The target is a plasmid maintenance system killer protein from Bacilli. Its binding site spans several strands, a neighboring acidic loop and a largely hydrophobic pocket lined by helices.

Target sequence: MKIYSTTKLLKILRSKELMNKRFGSKRGTLIQRRITEFKAADTLEDIKHLPPQRLHKLTGNRANEFAVNVNENYRIVFYALDVNDEITVNKHKAVSVYIKEVVDYHEA

The starting design is a helical minibinder of 81 residues: MSKKVKKSVRNILRTFIEDQDEIEKIIDSSSSDEELLEKLYKVVMSSDNEEAKKFKKMIEKYGGKLAMPEVVDEFLEKMQF

Backbone model:
């Protein structure tokens, strides 16, 4: 899948040094593993709802957002995008992602 | 309007606008690529966050407002893995 984000977050996610500084070495490695899994997937259906990814759709005022787990404390929150880069909640239609944030569960 | 320009502007506007319905209204109310790029320019110029500062610097680098197609392509490239 294509992966979009802000230029700021993408600069961090592309740099081992900035990832280690922002998230620490262990979390940085797990975040990069999730990124690699997104790159390898054809659609969001290829990302598992089981551990370690635990793909899930958010609820309430965030009902158009998905998350995957990094570890017990951190998740990647994103929009799933269709072929027109419009937001979809249908994993089968999702061919790209827009990463909004990498956050601690306790901060959400 | 071209599908490519719509996709590019949609993803760039997500940096500046949280309300995704507002983004789609901006796109749907535009009748040409030029009109859509004008609206994007106005959104960026009214913003003062770090992403807007980067976009403004690229506008200056490419020689001003008339270079918006080139700026959009470069900014979107920096938004992709």
């Amino acid at each position: 899948m294509k992966i979009y984000s802000t230029t700021k977050l993408l600069k961090i996610l592309r740099s081992k040094e900035l990832m280690n500084k922002r998230f620490g070495s262990k979390r940085g490695t797990l975040i990069q593993r999730r990124i690699t899994e997104f790159k390898a997937a054809d659609t969001l259906e290829d990302i598992k709802h089981l551990p370690p990814q635990r793909l899930h759709k958010l609820t309430g005022n965030r009902a158009n957002e998905f998350a995957v787990n990094v570890n017990e404390n951190y998740r990647i929150v994103f929009y799933a995008l269709d072929v027109n880069d419009e937001i979809t909640v249908n994993k089968h239609k999702a061919v790209s992602v827009y990463i909004k944030e990498v956050v601690d569960y306790h901060e959400a | 309007m071209s599908k490519k320009v719509k996709k590019s502007v949609r993803n760039i506007l997500r940096t500046f606008i949280e309300d995704q319905d507002e983004i789609e209204k901006i796109i749907d109310s535009s009748s040409s690529d030029e009109e859509l790029l004008e609206k994007l320019y106005k959104v960026v110029m009214s913003s003062d966050n770090e992403e807007a500062k980067k976009f403004k610097k690229m506008i200056e680098k490419y020689g001003g407002k008339l270079a918006m197609p080139e700026v959009v392509d470069e900014f979107l490239e920096k938004m992709q893995f």

The binder's first helix lies against the target's Val83–Ile87 loop and strand residues Tyr4 and Tyr98. Its fourth and fifth helices meet target Thr7, and its last residue occupies the pocket around target Ile3, Leu10, Leu13 and Ile35. All structures and binding outcomes here are computed predictions, not measurements. Each variant is made from and compared with the reference, the best design up to that point.

## Variant 1: N11I, R14Y

In the starting binder, Asn11 touches target Tyr4 and hydrogen-bonds to Asp85, while binder Arg14 bonds to the target's Asp85 backbone and rests on Tyr98. The model indicates that N11I with R14Y strengthens the interface, and this variant becomes the reference. Binder Ile11 lies against target Tyr4 and Asp85. The new Tyr14 keeps the backbone bond and nestles among target Tyr79, Leu81, Ile87 and Tyr98. Covering this hydrophobic patch probably helps, although the two substitutions are not separated.

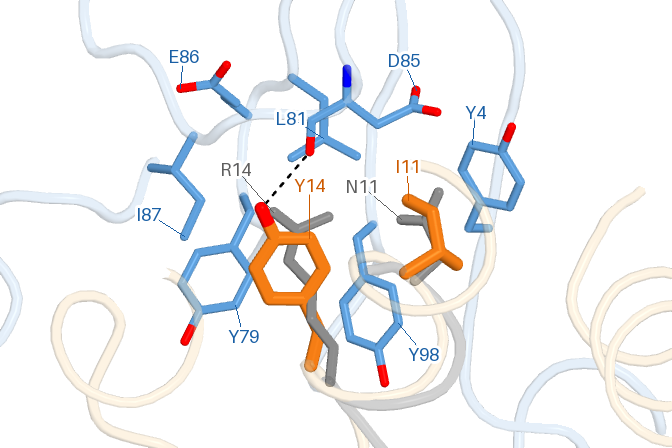
R14Y and N11I near target Tyr4, Tyr79, Asp85 and Tyr98, with old side chains gray, new ones orange and target residues blue. These views use one predicted model apiece and draw its polar contacts as dashes; the description keeps to bonds found in a majority of the models.

## Variant 2: L76W, Q80E

Binder Leu76 and Gln80 both touch target Tyr4, and the Gln80 backbone bonds to target Arg14. Given L76W and Q80E, predicted binding drops. Those contacts persist and binder Glu80 gains a salt bridge to target Lys2, but binder Lys7 shifts from target Val83 and Asn84 toward Tyr4 and Asp85. That rearrangement, or the bulk of tryptophan, may outweigh the new charge pairing.

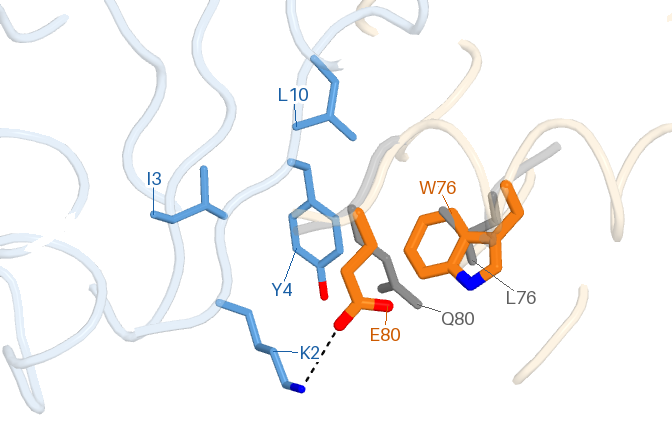
Q80E and L76W near target Lys2 and Tyr4.

## Variant 3: R10M, I11V, M79F

Binder Arg10 engages the target's Asn84 backbone and Glu86, Ile11 touches target Tyr4 and Asp85, and Met79 pairs backbones with target Ser5. The expected effect of R10M, I11V and M79F is a large reduction in binding. No reliable bound arrangement emerges, so contacts cannot identify the cause.

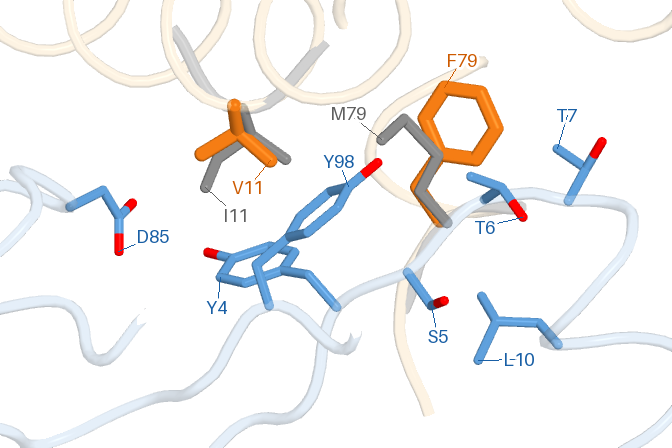
M79F and I11V near target Tyr4, Ser5 and Asp85.

## Variant 4: I11R, E51Q, K78H

Binder Ile11 rests on target Tyr4 and Asp85, Glu51 hydrogen-bonds to target Thr7 and Lys8, and Lys78 grazes target Thr7 and Leu10. In the model, I11R, E51Q and K78H greatly weaken the interface. The binder's placement becomes uncertain, leaving the loss structurally unexplained.

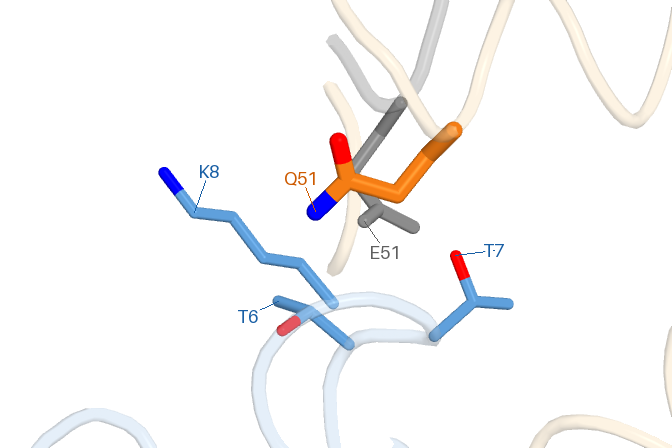
E51Q near target Thr6, Thr7 and Lys8.

## Variant 5: K7H, I11F, K54Y

Binder Lys7 bonds to the target's Val83 backbone, Ile11 meets target Tyr4 and Asp85, and Lys54 bonds to target Thr7. With K7H, I11F and K54Y, computed binding falls sharply. His7 bonds to target Asp85 instead, Phe11 extends to target Leu81, and Tyr54 merely leans on target Thr7. Binder Leu76 also leaves target Tyr4. The rings may fit poorly where flexible lysines supplied hydrogen bonds.

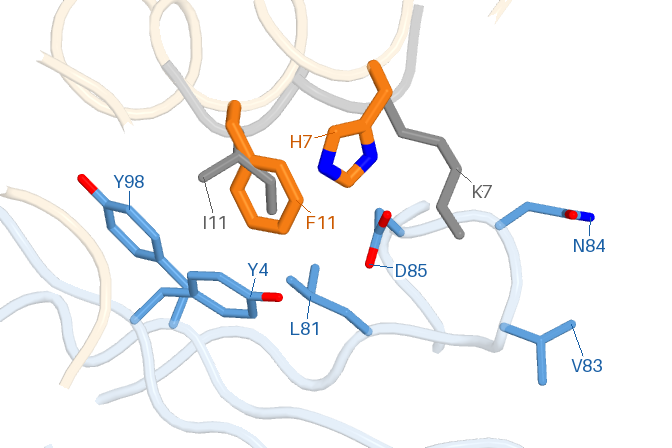
I11F and K7H near target Tyr4, Leu81, Val83 and Asp85.

## Variant 6: Q80K, F81Y

Binder Gln80 contacts target Tyr4 and Arg14, while Phe81 fills the pocket and pairs backbones with target Ile3. Q80K and F81Y do essentially nothing to predicted binding, and the reference stands. Lys80 preserves the glutamine's contacts. Tyr81 gains a hydrogen bond to target Gln32 but loses contact with target Arg14, possibly an even exchange.

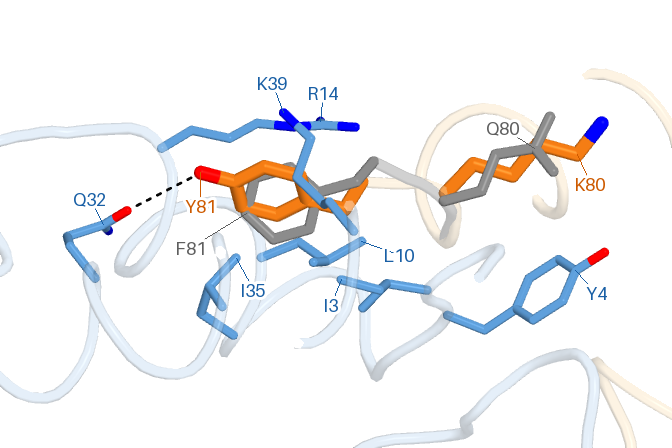
F81Y and Q80K near target Ile3, Tyr4, Arg14 and Gln32.

## Variant 7: E51D, F75L

Binder Glu51 touches target Thr6 and bonds to Thr7 and Lys8, while binder Phe75 covers target Thr7. Modelling suggests that E51D with F75L weakens the interface. Asp51 retains the hydrogen bonds but packs less, Leu75 makes no lasting contact, and binder Lys54 loses its bond to target Thr7. A looser fit around that threonine is plausible, even though binder Phe55 now touches it.

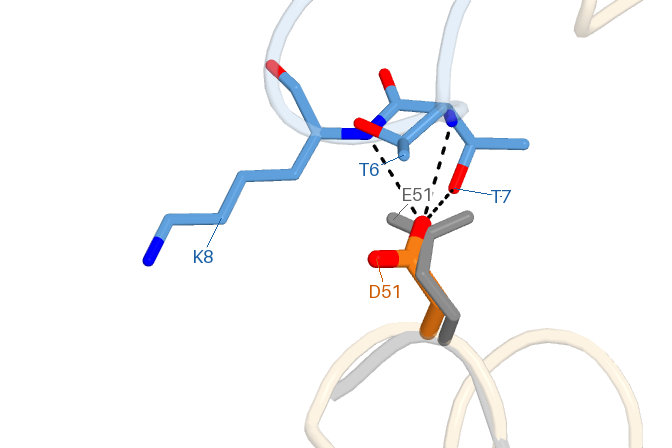
E51D near target Thr6, Thr7 and Lys8.

## Variant 8: Q20P, E51D, F81Y

Binder Gln20 touches target Ile87, Glu51 holds target Thr6 through Lys8, and Phe81 occupies the pocket. Given Q20P, E51D and F81Y, predicted binding rises, and all three pass into the new reference. Pro20 and Asp51 keep their predecessors' contacts, and Tyr81 again bonds to target Gln32. Binder Glu50 now meets target Lys8, while binder Glu18 loses a salt bridge to target Lys100.

Proline may steady the start of the binder's second helix, and aspartate suits the exposed backbone amides at the start of a target helix. No single substitution can be credited, however.

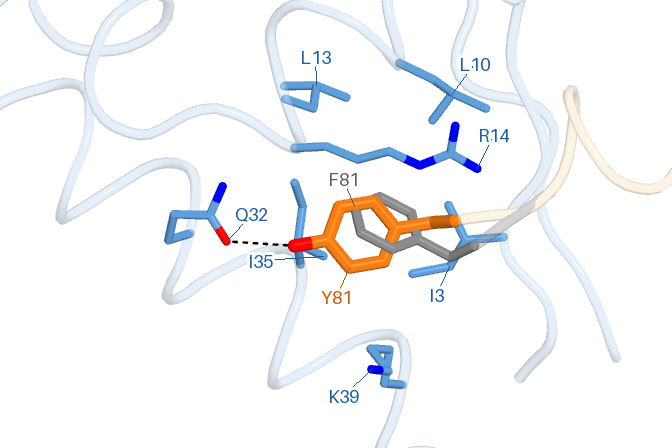
F81Y among target Ile3, Leu10, Leu13, Gln32 and Ile35.

## Variant 9: Y14R, E77Y

Binder Tyr14 covers the hydrophobic patch, whereas Glu77 only brushes target Arg14. The computed effect of Y14R and E77Y is to reduce binding. Binder Arg14 keeps the bond to target Asp85 but loses target Tyr79 and Leu81, and Tyr77 finds no stable partner. Reduced coverage is the likely cost, despite the return of binder Glu18's salt bridge.

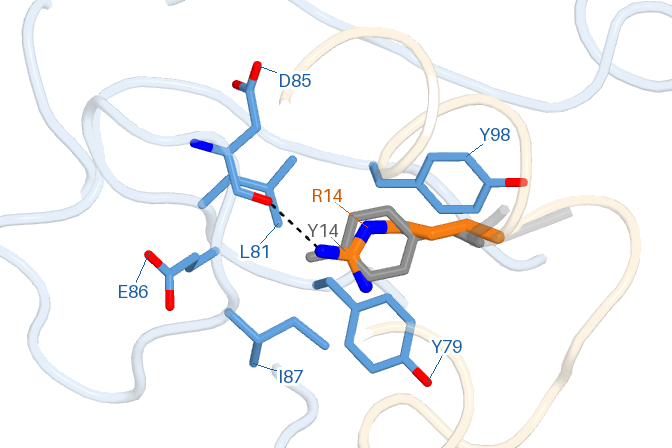
Y14R near target Tyr79, Leu81, Ile87 and Tyr98.

## Variant 10: Y14L, E77W, Y81E

Binder Tyr14 sits on the patch, Tyr81 fills the pocket, and Glu77 skims target Arg14. The model predicts a weaker interface for Y14L, E77W and Y81E. Leu14 retains only target Tyr79 and Tyr98, and Trp77 has no persistent contact. Glu81 forms salt bridges with target Arg14 and Lys39 but gives up Leu13, Gln32 and Ile35. Charge pairing apparently fails to repay the packing lost at both sites.

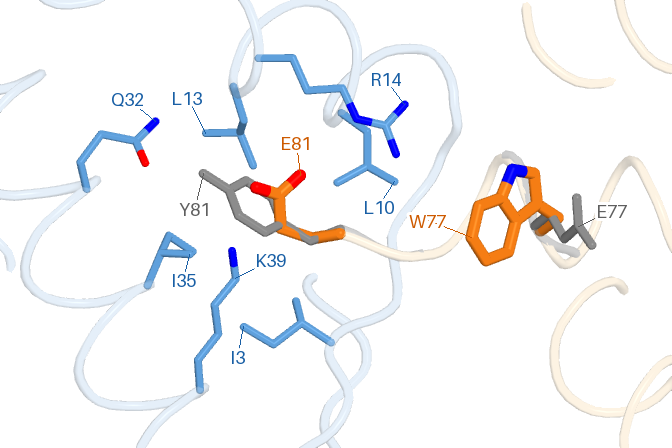
Y81E and E77W near target Leu13, Arg14, Ile35 and Lys39.

## Variant 11: E24Y, E50D

Binder Glu24 lies near the similarly charged target Glu86, and Glu50 touches target Lys8. With E24Y and E50D, expected binding stays level, and neither is retained. Tyr24 bonds to the target's Ile87 backbone, while binder Asp50 and Arg10 form salt bridges with target Lys8 and Glu86, respectively. Competition from water may explain why these additions count for so little.

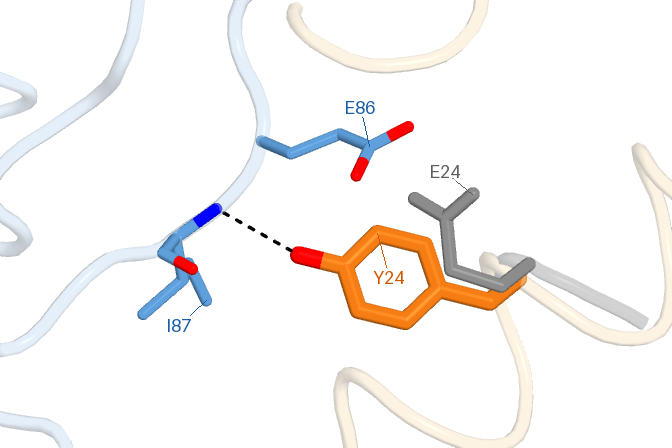
E24Y near target Glu86 and Ile87.

## Variant 12: K7R, R10N, I11R

Binder Lys7 and Arg10 bond to the backbones of target Val83 and Asn84, and Ile11 touches target Tyr4 and Asp85. The predicted consequence of K7R, R10N and I11R is much weaker binding. Both bonds disappear, although Asn10 bonds to the target's Asp85 backbone and Arg11 pairs with its carboxylate. Binder Leu76 loses target Tyr4, suggesting that the disturbance spreads beyond the loop.

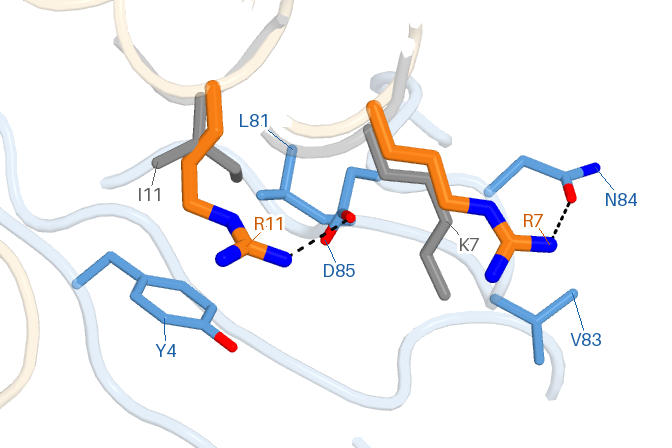
K7R and I11R near target Tyr4, Val83, Asn84 and Asp85.

## Variant 13: Y14K, Y81W

Binder Tyr14 and Tyr81 occupy the patch and the pocket, respectively. According to the model, Y14K with Y81W severely weakens the interface. No dependable complex is obtained, so poor coverage by lysine and crowding by tryptophan remain conjectures.

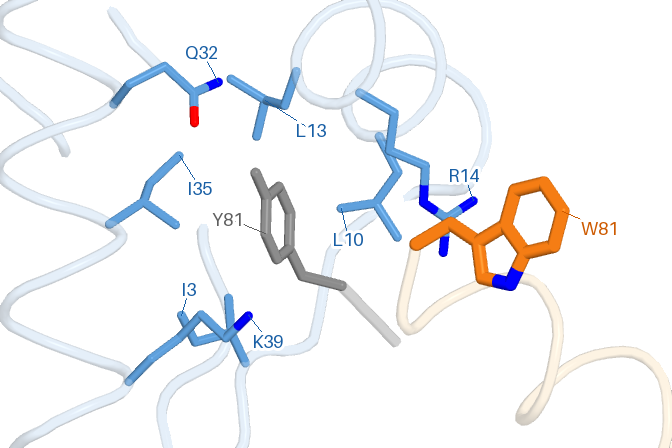
Y81W, laid onto the reference pose, among target Ile3, Leu13, Gln32 and Ile35.

## Variant 14: K7R, K78L, Q80R

Binder Lys7 contacts target Val83 through Asp85, Lys78 lies at the interface's margin, and Gln80 meets target Tyr4 and Arg14. Given K7R, K78L and Q80R, computed binding holds steady, and the reference is unchanged. Arg7 keeps its bond to target Val83 and adds a salt bridge to Asp85, while binder Leu78 stays marginal. Both arginines approach the positive target Lys2, which may offset the gain.

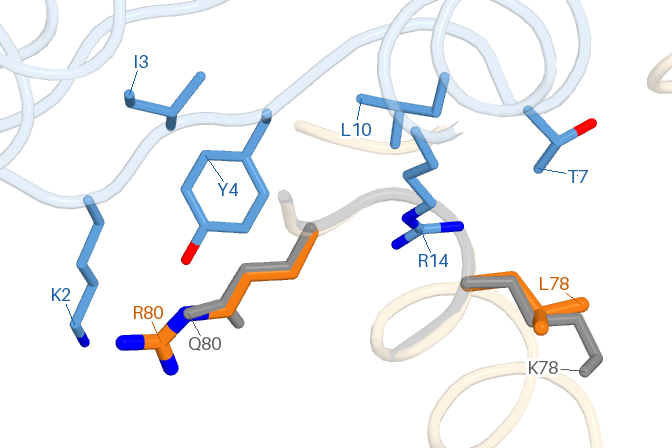
Q80R and K78L near target Lys2, Tyr4 and Arg14.

## Variant 15: Y14L, M79S

Binder Tyr14 spans the patch and bonds to target Asp85, and Met79 pairs backbones with target Ser5. The modelled effect of Y14L and M79S is reduced binding. Ser79 preserves the pairing, but Leu14 loses target Ile87 and the Asp85 bond. Leucine seems an incomplete replacement for tyrosine, though binder Asp51 also loses its bond to target Lys8 and M79S may contribute.

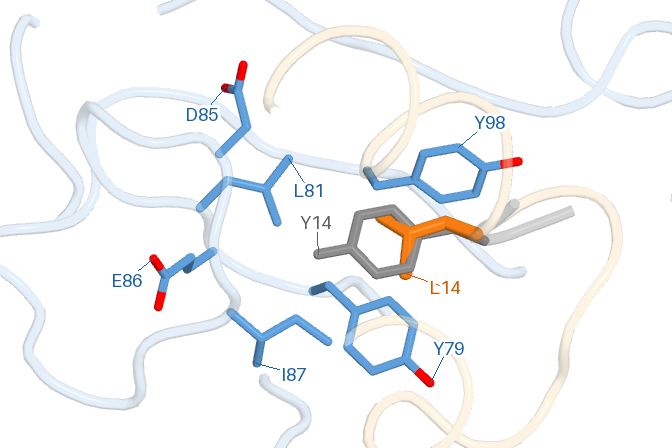
Y14L near target Tyr79, Leu81, Asp85 and Ile87.

## Variant 16: Y14A, E18Q

Binder Tyr14 covers the patch, while Glu18 scarcely reaches target Tyr79. The model finds that Y14A with E18Q greatly weakens the interface. Ala14 touches only target Tyr79, to which the Gln18 backbone now bonds. Binder Phe75 and Leu76 also lose target Thr7 and Tyr4, so the missing ring may help seat the whole binder.

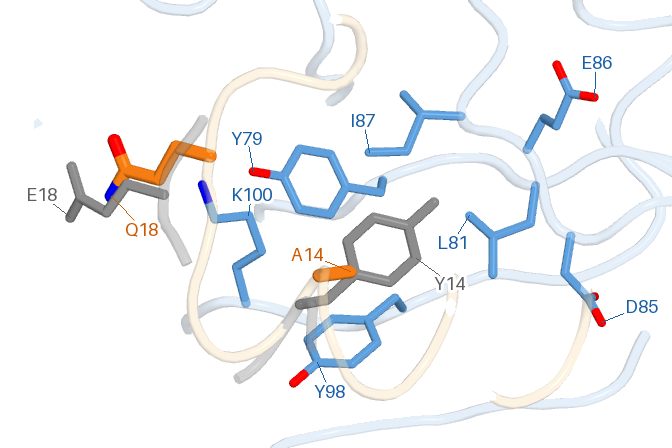
Y14A and E18Q near target Tyr79, Tyr98 and Lys100.

## Variant 17: P20F, D51E

Binder Pro20 rests on target Ile87, and Asp51 holds target Thr6 through Lys8. With P20F and D51E, predicted binding declines. Phe20 adds target Asn64 and Tyr79, and Glu51 keeps the aspartate's contacts, while binder Lys7 and Glu50 lose target Asp85 and Lys8. The contacts offer no clear explanation, but losing proline's rigidity could matter.

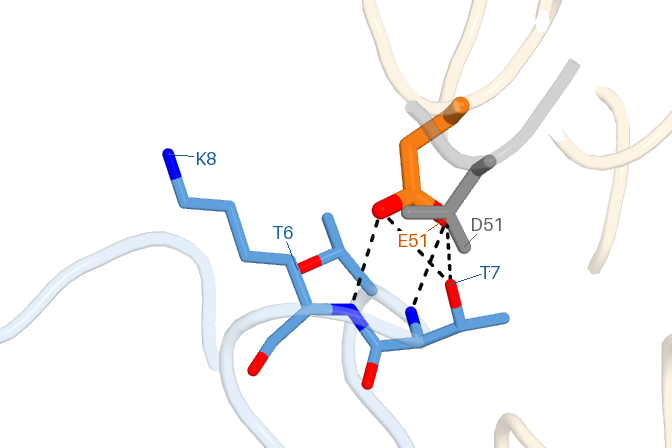
D51E near target Thr6, Thr7 and Lys8.

## Variant 18: T15A, D33S

Binder Thr15 bonds to target Tyr98 through both backbone and side chain, whereas binder Asp33 makes no sustained contact. T15A and D33S have essentially no effect on expected binding and are not carried forward. Ala15 keeps the backbone bond, suggesting that the threonine hydroxyl is dispensable.

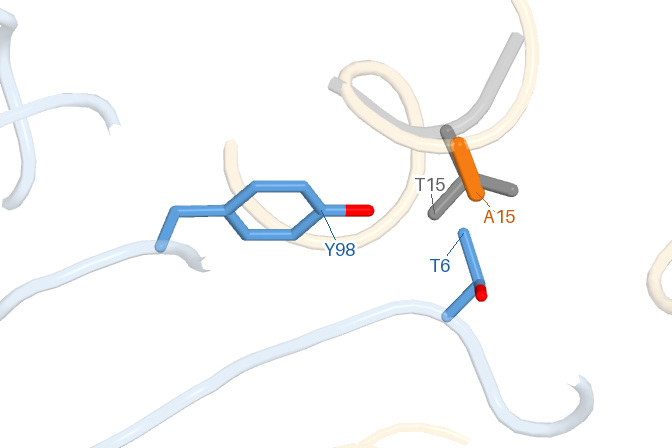
T15A near target Thr6 and Tyr98.

## Variant 19: K7R, Q80K

Binder Lys7 contacts target Val83 through Asp85, and Gln80 meets target Tyr4 and Arg14. In the model, K7R and Q80K leave the interface about as strong, and the reference stands. Arg7 loses target Asp85 but keeps the Val83 bond, and Lys80 reproduces the glutamine's contacts. Long polar side chains appear largely interchangeable here.

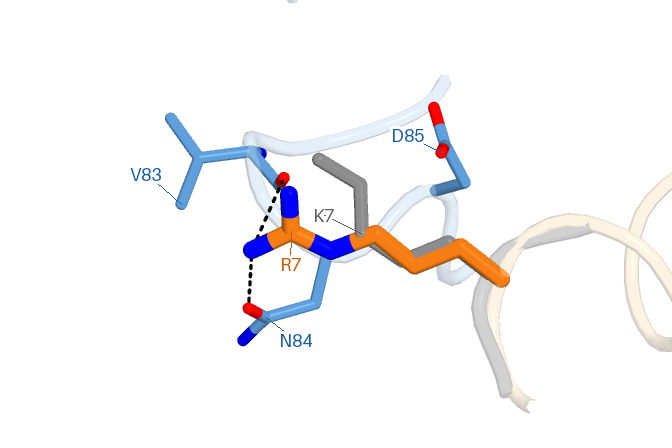
K7R near target Val83, Asn84 and Asp85.

## The final design

Variant 8 is the best design overall. It carries N11I, R14Y, Q20P, E51D and F81Y, and its confidently modelled interface is predicted to be far better than that of the starting design.

Final sequence: MSKKVKKSVRIILYTFIEDPDEIEKIIDSSSSDEELLEKLYKVVMSSDNEDAKKFKKMIEKYGGKLAMPEVVDEFLEKMQY

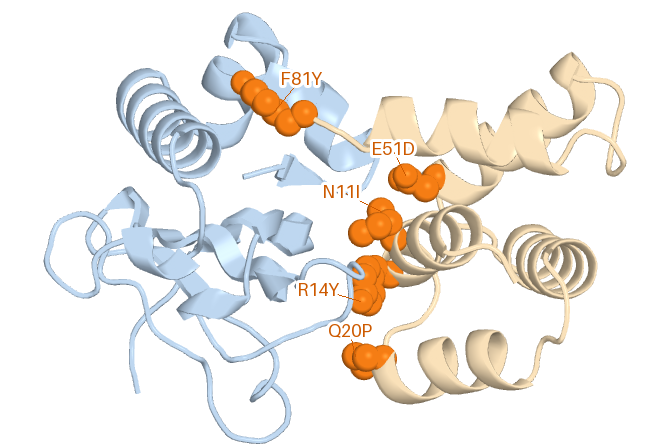
The final complex, with the target pale blue, the binder pale orange and side chains that differ from the start as orange spheres.

## What the predictions favor

Because substitutions are always combined, preferences at individual positions are inferences. The predictions favor two aromatic anchors. Tyrosine at binder position 14 covers target Tyr79, Leu81, Ile87 and Tyr98 while bonding to the Asp85 backbone, and every variant replacing it fares worse. At binder position 81, tyrosine or phenylalanine suits the pocket, whereas variants with glutamate or tryptophan lose ground, albeit with Tyr14 also replaced.

Along the acidic loop, the favored binder has lysine or arginine at position 7, arginine at 10 and isoleucine at 11. Around target Thr7, it keeps a carboxylate at position 51, supported by its own Lys54 and Phe75. Binder Pro20 and Leu76 accompany the best results, while position 80 accepts glutamine, lysine or arginine.

The predictions argue against shrinking the anchors, adding bulky rings merely to gain contact, or sacrificing hydrophobic packing and hydrogen bonds to the target's backbone for new salt bridges.